Designing a Minibinder Against a Phage Protein

The target is a transmembrane-helix-containing protein from an unclassified Caudoviricetes phage, and the sequence used may be just one domain of it.

Target sequence: MITSRFTPRSFTASGEAPANTAQPSFAPAPTAGNESEVDEGTWTGSPTITFTYQWQLDGIDIIGATAKTILVIAGMIGQALRCVVRATNSFGFSIAFTAAVIVTV

The binder is a helical miniprotein of 72 residues.

Starting sequence: SIDRYLDAIDYLPPDSRGLVSYFAAVYNANKDSMSKEERLRMYDRFRRGFAERGDEVNARFFRALYERLAAQ

Predicted complex (target, then binder):
């Protein structure tokens, strides 16, 4: 007869929702004609974190600008560009923002 | 194909800010799959779209992008 040899110590799920520990940033500084790319910063959380992005001008979503990069165009000049970074795992999600940087020529 | 995205510009509101947003969406959806000819069509259509809206700053910018790519 084969009996179960399972000896549970603990089977509580072990992990934690994402938390930002170093602010996201983007580079290069946003100039017309060039792409800028977000760096998500540093995050704690397990298991593996997945990131999504939303670019904003003056705090307003650029609808559809959800890639890690953005091509800066002349019409953005003088407005403050930032990216909203959303970190997600099976335990939850958190949001962090880059600093807002004025778009130049 | 990029052309369906570009045709939709005819139906957008007449403001420049909406067209800026639409460009970002089109570019992000297509940047890794566009041929040179498709990129040229995109730049030209957005140039015309901004010109139609009285946004000469963006119209000149897209014309410059077009000319630079065409010269390569």
């Amino acid at each position: 007869m084969i009996t179960s040899r399972f000896t549970p110590r603990s089977f509580t799920a072990s992990g934690e929702a994402p938390a930002n520990t170093a602010q996201p940033s983007f580079a290069p500084a946003p100039t017309a004609g060039n792409e800028s790319e977000v760096d998500e910063g540093t995050w704690t959380g397990s298991p593996t974190i997945t990131f999504t992005y939303q670019w904003q001008l003056d705090g307003i979503d650029i609808i559809g600008a959800t890639a890690k990069t953005i091509l800066v165009i002349a019409g953005m000049i003088g407005q403050a560009l930032r990216c909203v970074v959303r970190a997600t795992n099976s335990f939850g999600f958190s949001i962090a923002f880059t600093a807002a940087v004025i778009v130049t020529v | 194909s990029i052309d369906r995205y570009l045709d939709a510009i005819d139906y957008l509101p007449p403001d420049s800010r909406g067209l800026v947003s639409y460009f970002a969406a089109v570019y992000n959806a297509n940047k890794d799959s566009m041929s040179k000819e498709e990129r040229l069509r995109m730049y030209d259509r957005f140039r015309r779209g901004f010109a139609e809206r009285g946004d000469e700053v963006n119209a000149r910018f897209f014309r410059a992008l077009y000319e630079r790519l065409a010269a390569q």

The site spans target residues A32, G33 and E35 and the stretch from I62 to M76, mixing loops, strands and a short helical turn. All structures and binding effects here are inferred by computation, not observed. Each round mutates the parent, the best design so far, and is compared with it. The starting design, our first parent, has no reliable placement on the target.

Problem. Round 1 changes the binder's V to T at position 20 and F to E at position 61. Determine whether the variant retains, exceeds or falls short of the parent's predicted binding.

Solution. It falls short. Helices 2 and 4 each trade a hydrophobic side chain for a polar one, but neither design docks convincingly, so contacts cannot explain the drop.

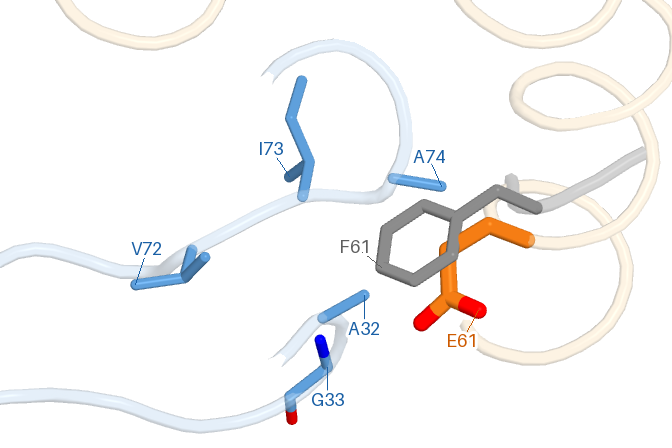
F to E at position 61 near target A32, G33, I73 and A74, with the old side chain gray, the new one orange and target residues blue. Dashes in these pictures mark polar contacts in a single prediction; the description keeps to bonds found in a majority of the models.

Problem. Do N to L at position 28 and N to A at position 58 make the binder less effective in the predictions?

Solution. Yes, less effective. Helices 2 and 4 each give up an amide capable of hydrogen bonding, and the placement remains uncertain.

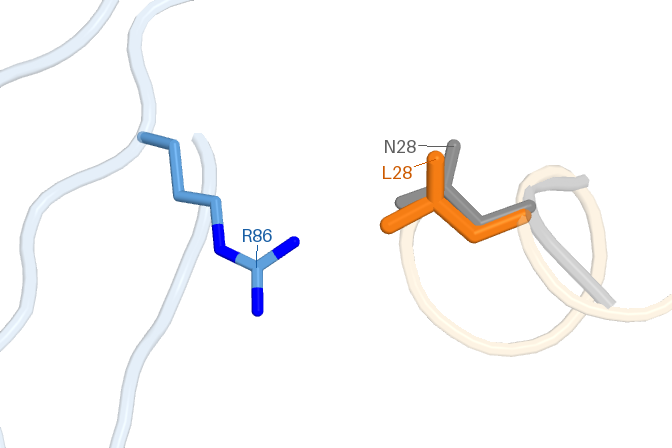
N to L at position 28 near target R86, with the old binder laid onto the new pose.

Problem. Should I prioritize S to W at position 21 with A to Q at position 25?

Solution. No, deprioritize them; predicted binding falls. Enlarging two small side chains on helix 2 produces no dependable interface.

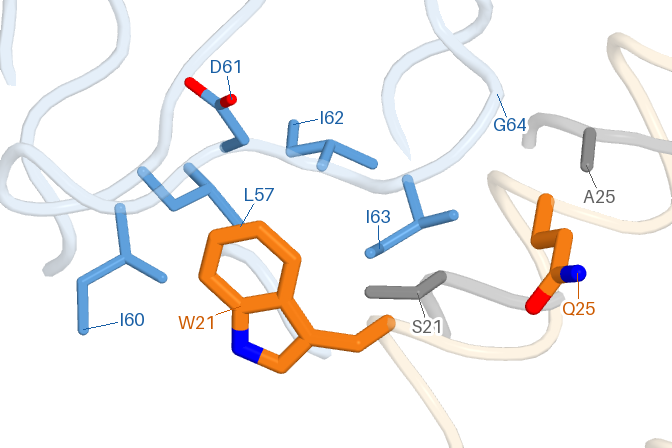
S to W at position 21 and A to Q at position 25, near target L57 and I60 to G64.

Problem. True or false: Y to R at position 27 with F to A at position 62 strengthens predicted binding.

Solution. False; it gets weaker. Helices 2 and 4 each lose an aromatic ring, though there are no trustworthy contacts to compare.

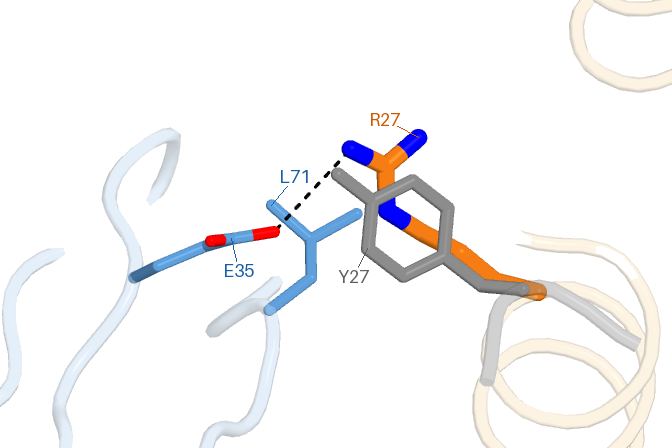
Y to R at position 27 near target E35 and L71.

Problem. How do S to M at position 21 and F to L at position 62 alter modelled recognition of the target?

Solution. Recognition worsens. Helix 2 gains a flexible hydrophobic side chain and helix 4 gets a smaller one, with the docking still unresolved.

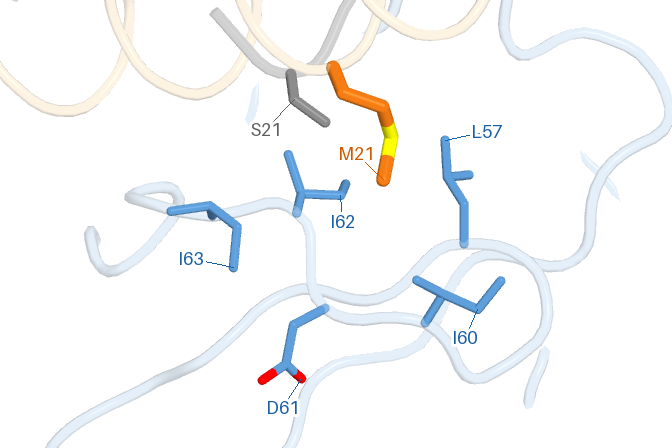
S to M at position 21 near target L57 and I60 to I63.

Problem. True or false: a variant with R to D at position 17 and F to N at position 61 would outperform the parent in predicted binding.

Solution. False, it would underperform. A charge reverses on helix 2 and a ring becomes an amide on helix 4. No credible pose emerges to show why.

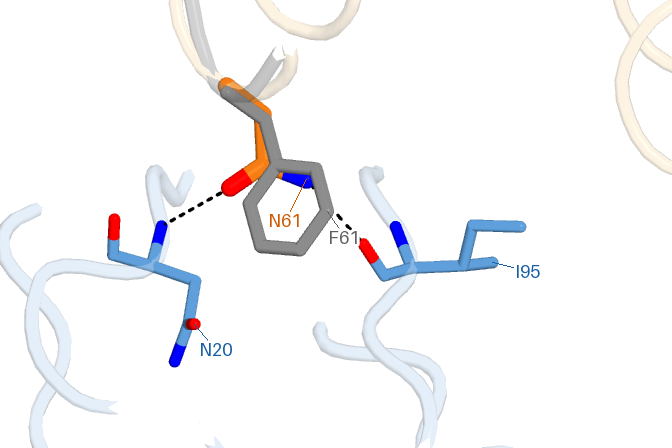
F to N at position 61 near target N20 and I95, with the old binder laid onto the new pose.

Problem. Determine how S to K at position 21 with Y to W at position 27 compares with the parent in predicted binding.

Solution. It falls short. Added charge and bulk on helix 2 leave the placement unsettled, and the starting design remains the parent.

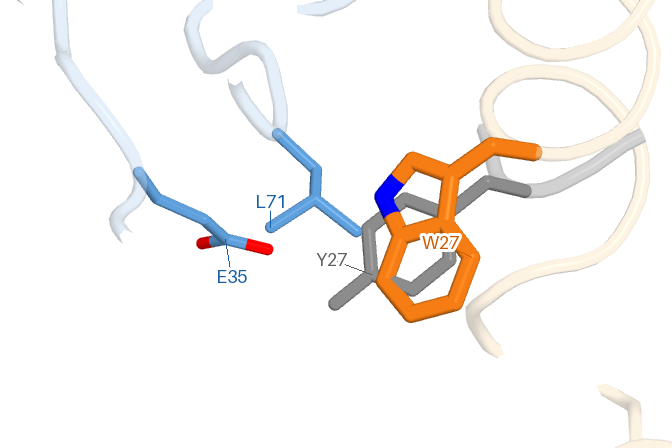
Y to W at position 27 near target E35 and L71.

Problem. Do A to Y at position 24 and G to A at position 49 render the binder less effective in the predictions?

Solution. No, far more effective, and a defined interface appears. On helix 2, Y24 lies against target I62, G64, A65, I70 and M76 and hydrogen bonds to the backbone of target L71. Tyrosine suits such a patch, offering a broad ring to nonpolar neighbours and a hydroxyl to the exposed backbone.

A49, on helix 3, makes no lasting target contact, though alanine generally steadies a helix better than glycine. Y24 is the likelier cause, but the mutations are not tested separately. Both carry forward into the new parent.

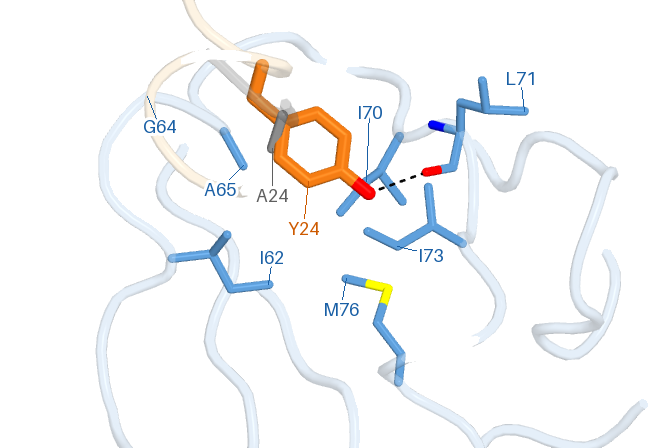
A to Y at position 24 among target I62, G64, A65, I70, L71, I73 and M76.

Problem. Should I prioritize A to N at position 25 with V to F at position 57?

Solution. No; predicted binding falls sharply. In the parent, A25 on helix 2 grazes target G64, and V57 on helix 4 rests on target A74. The variant has no reliable pose, perhaps because one or both larger side chains crowd the interface.

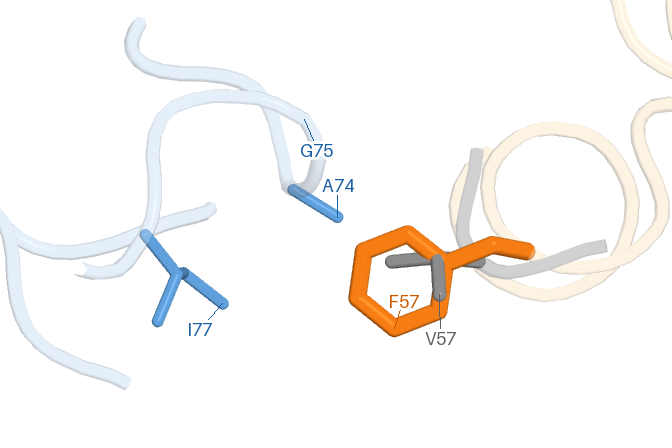
V to F at position 57 near target A74, G75 and I77.

Problem. True or false: V to I at position 20 with F to L at position 62 strengthens predicted binding.

Solution. False; it gets much weaker. The binder's V20 and F62 both touch target I73. I20 keeps that contact and Y24 gains one, but L62 makes none. Leucine may lack the ring's reach, although the extra bulk at position 20 could also contribute.

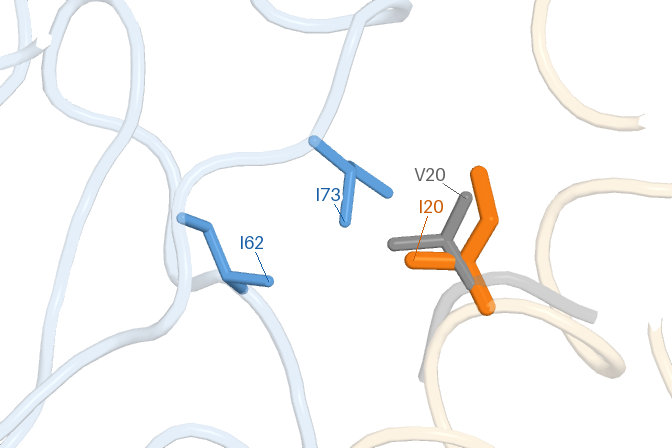
V to I at position 20 near target I62 and I73.

Problem. How do Y to E at position 27 and K to F at position 31 alter modelled recognition?

Solution. Recognition worsens greatly. The parent's Y27, on helix 2, hydrogen bonds to target E35 and leans on target L71, while K31, in a loop, hydrogen bonds to target T69. Neither replacement holds a contact. Glutamate is probably repelled by target E35, and phenylalanine cannot donate lysine's hydrogen bond. A new bond from N28 to target T66 does not compensate.

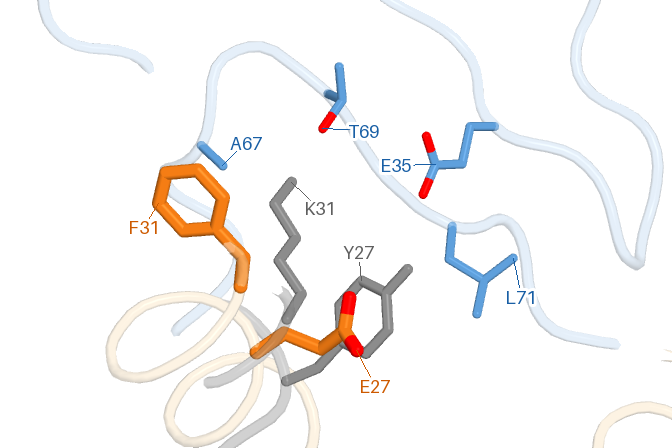
Y to E at position 27 and K to F at position 31, near target E35, A67, T69 and L71.

Problem. True or false: P to A at position 13 with Y to F at position 24 would outperform the parent in predicted binding.

Solution. False, it would badly underperform. Position 13, in a loop, has no stable target contact either way. F24 still meets target I62, A65 and I70 and adds I73, but loses G64, M76 and the hydrogen bond to L71. The binder's F62 also leaves target I73. The missing hydroxyl may help seat the ring, though an effect of removing proline cannot be excluded.

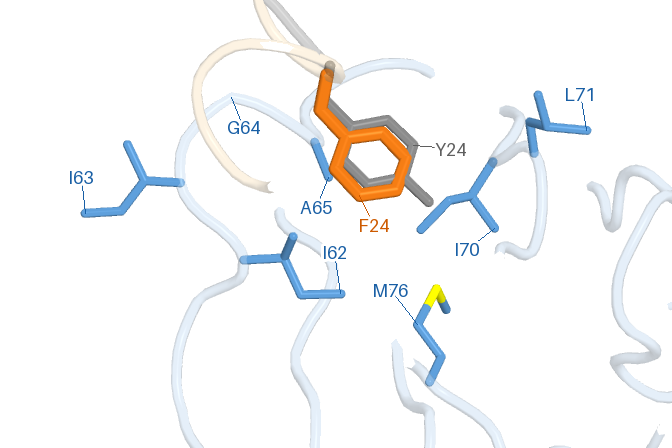
Y to F at position 24 near target I62, G64, A65, I70, L71 and M76.

Problem. Determine whether S to A at position 21 with F to N at position 61 retains, exceeds or falls short of the parent's predicted binding.

Solution. It falls far short. The parent's S21 touches target I63 and hydrogen bonds to its backbone, while F61 covers target A32, G33, I73 and A74. The variant cannot be placed reliably. Alanine has no hydroxyl, and asparagine is a small, polar substitute for a ring, so either loss could matter.

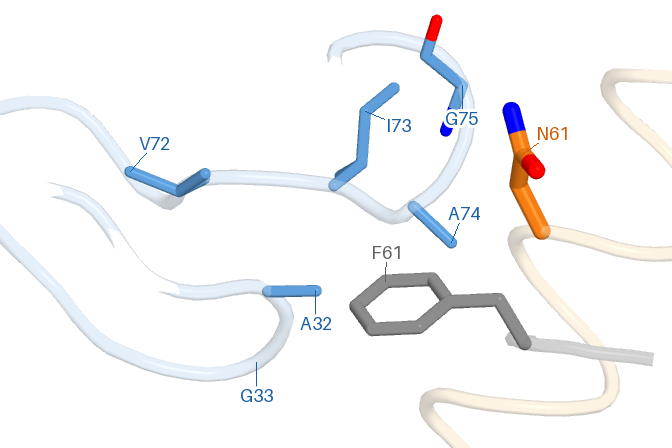
F to N at position 61 near target A32, G33 and V72 to G75.

Problem. Do N to Q at position 58 and L to V at position 65 render the binder less effective in the predictions?

Solution. Yes, much less effective. On helix 4, Q58 keeps N58's hydrogen bond to the backbone of target G75, while V65 loses L65's faint contact with target L71. Q58 and Y24 now touch target I73, and F62 no longer does. The longer amide or shorter hydrophobe may disturb the fit, but the contacts do not fully explain so large a drop.

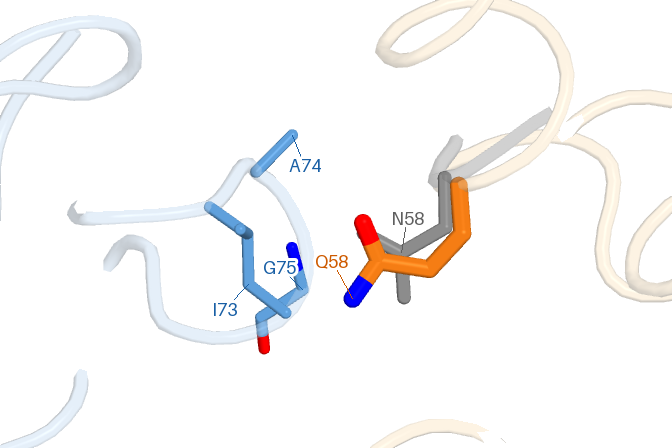
N to Q at position 58 near target I73, A74 and G75.

Problem. Should I prioritize Y to E at position 24 with N to E at position 28?

Solution. No; predicted binding drops steeply and the pose becomes uncertain. Glutamate is probably ill suited to Y24's largely nonpolar patch. It also lacks the amide donor available to N28, which hydrogen bonds to the backbone of target G64 in the parent.

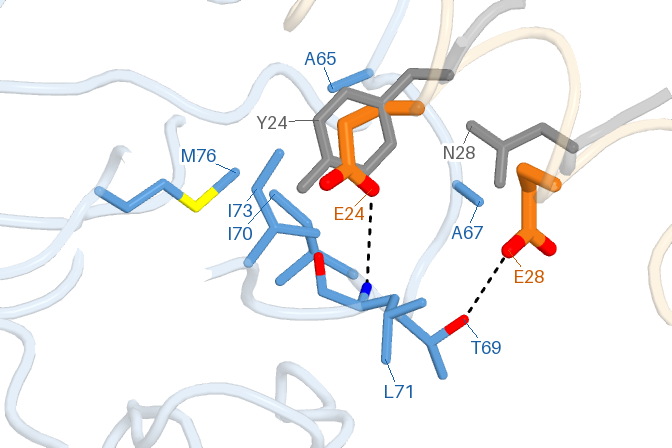
Y to E at position 24 and N to E at position 28, near target A65, A67, T69, I70, L71 and M76.

Problem. True or false: Y to L at position 24 with N to L at position 58 strengthens predicted binding.

Solution. False; it gets far weaker, with no dependable docking. Leucine side chains cannot make the hydrogen bonds that Y24 and N58 form with the backbone of target L71 and G75. Hydrophobicity alone appears insufficient.

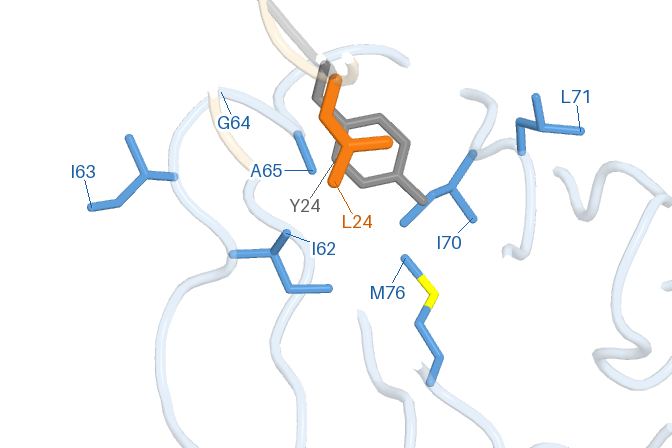
Y to L at position 24 near target I62, G64, A65, I70, L71 and M76.

Problem. How do Y to W at position 24 and F to L at position 61 alter modelled recognition?

Solution. Recognition worsens markedly, and the defined interface is lost. Tryptophan is bulkier than Y24 and places its donor differently, while leucine offers less surface than F61 to the patch around target I73. Either could spoil the fit.

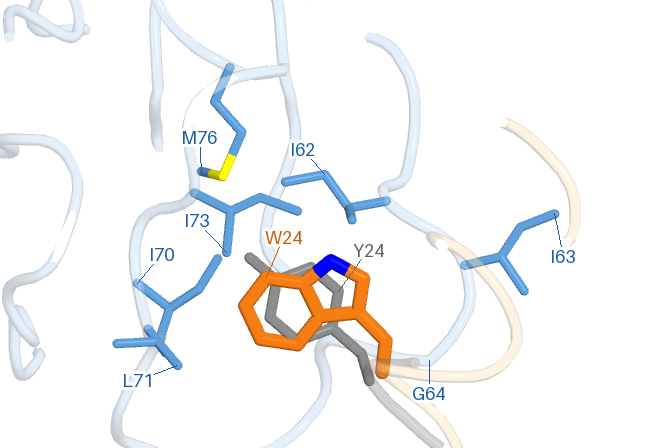
Y to W at position 24 near target I62, G64, I70, L71, I73 and M76.

Problem. True or false: N to D at position 58 with R to E at position 63 would outperform the parent in predicted binding.

Solution. True, it would outperform it. Both sit on helix 4. N58 hydrogen bonds to the backbone of target G75, and D58 bonds to that of both A74 and G75. These begin a helical turn, where free backbone NH groups typically welcome a carboxylate. Position 63 has no stable target contact before or after, but an indirect effect of its charge reversal is possible. Both mutations carry forward into the new parent.

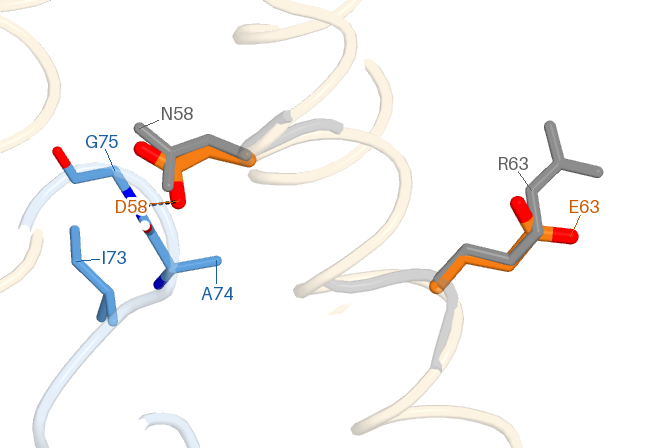
N to D at position 58 and R to E at position 63, with target I73, A74 and G75.

Problem. Determine how S to A at position 21 with V to Q at position 57 compares with the parent in predicted binding.

Solution. It falls far short. A21 still touches target I63 but loses serine's hydrogen bond to its backbone. Q57 keeps valine's contact with target A74 and adds a backbone hydrogen bond there, while D58 loses its own, suggesting that the neighbours compete. N28 also loses contact with target A67.

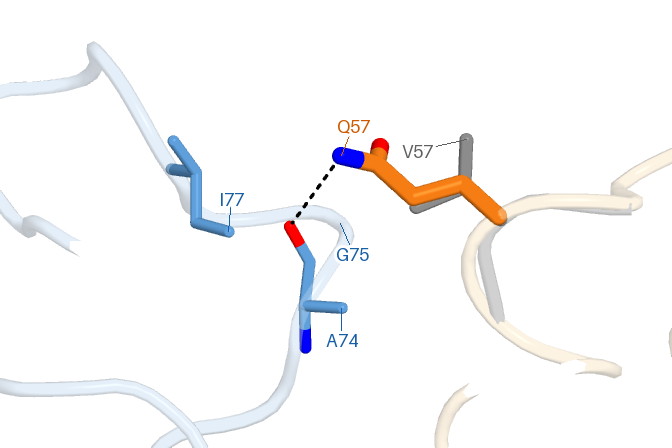
V to Q at position 57 near target A74, G75 and I77.

The best design overall comes from round 18. It differs from the start by A to Y at position 24, G to A at 49, N to D at 58 and R to E at 63. It has a confidently modelled interface and far better predicted binding than the starting design.

Final sequence: SIDRYLDAIDYLPPDSRGLVSYFYAVYNANKDSMSKEERLRMYDRFRRAFAERGDEVDARFFEALYERLAAQ

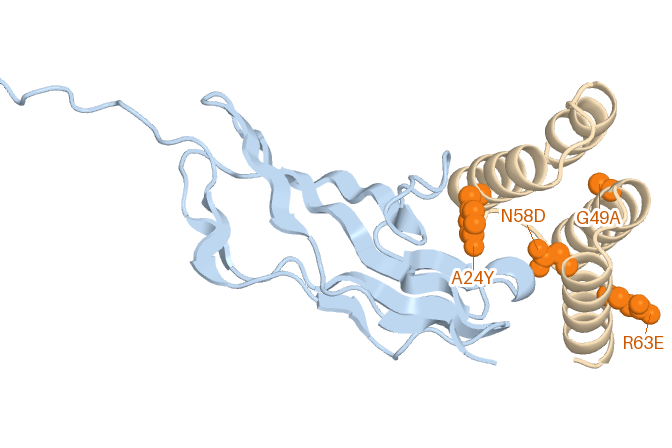
The final complex, with the target pale blue, the binder pale orange and the side chains that differ from the start as orange spheres.

The predictions favor hydrophobic packing from binder helices 2 and 4, combined with hydrogen bonds to the target's backbone. Since mutations come in pairs, each single-position preference is an inference. At position 24 they favor tyrosine, whose ring fits among target I62, I70 and M76 while it hydrogen bonds to L71; variants carrying F, E, L or W all fare far worse. They favor phenylalanines at 61 and 62 and valine at 20 around target I73, a compact valine at 57 against target A74, and F23 against target L71.

For polar contacts, they favor serine at 21 and asparagine at 28 for the backbone of target I63 and G64, tyrosine at 27 for target E35, lysine at 31 for target T69, and aspartate at 58 for the backbone of target A74 and G75. They argue against enlarging positions 25 and 57, removing the rings at 61 and 62, placing an acid opposite target E35, and trading these hydrogen bonding side chains for purely hydrophobic ones.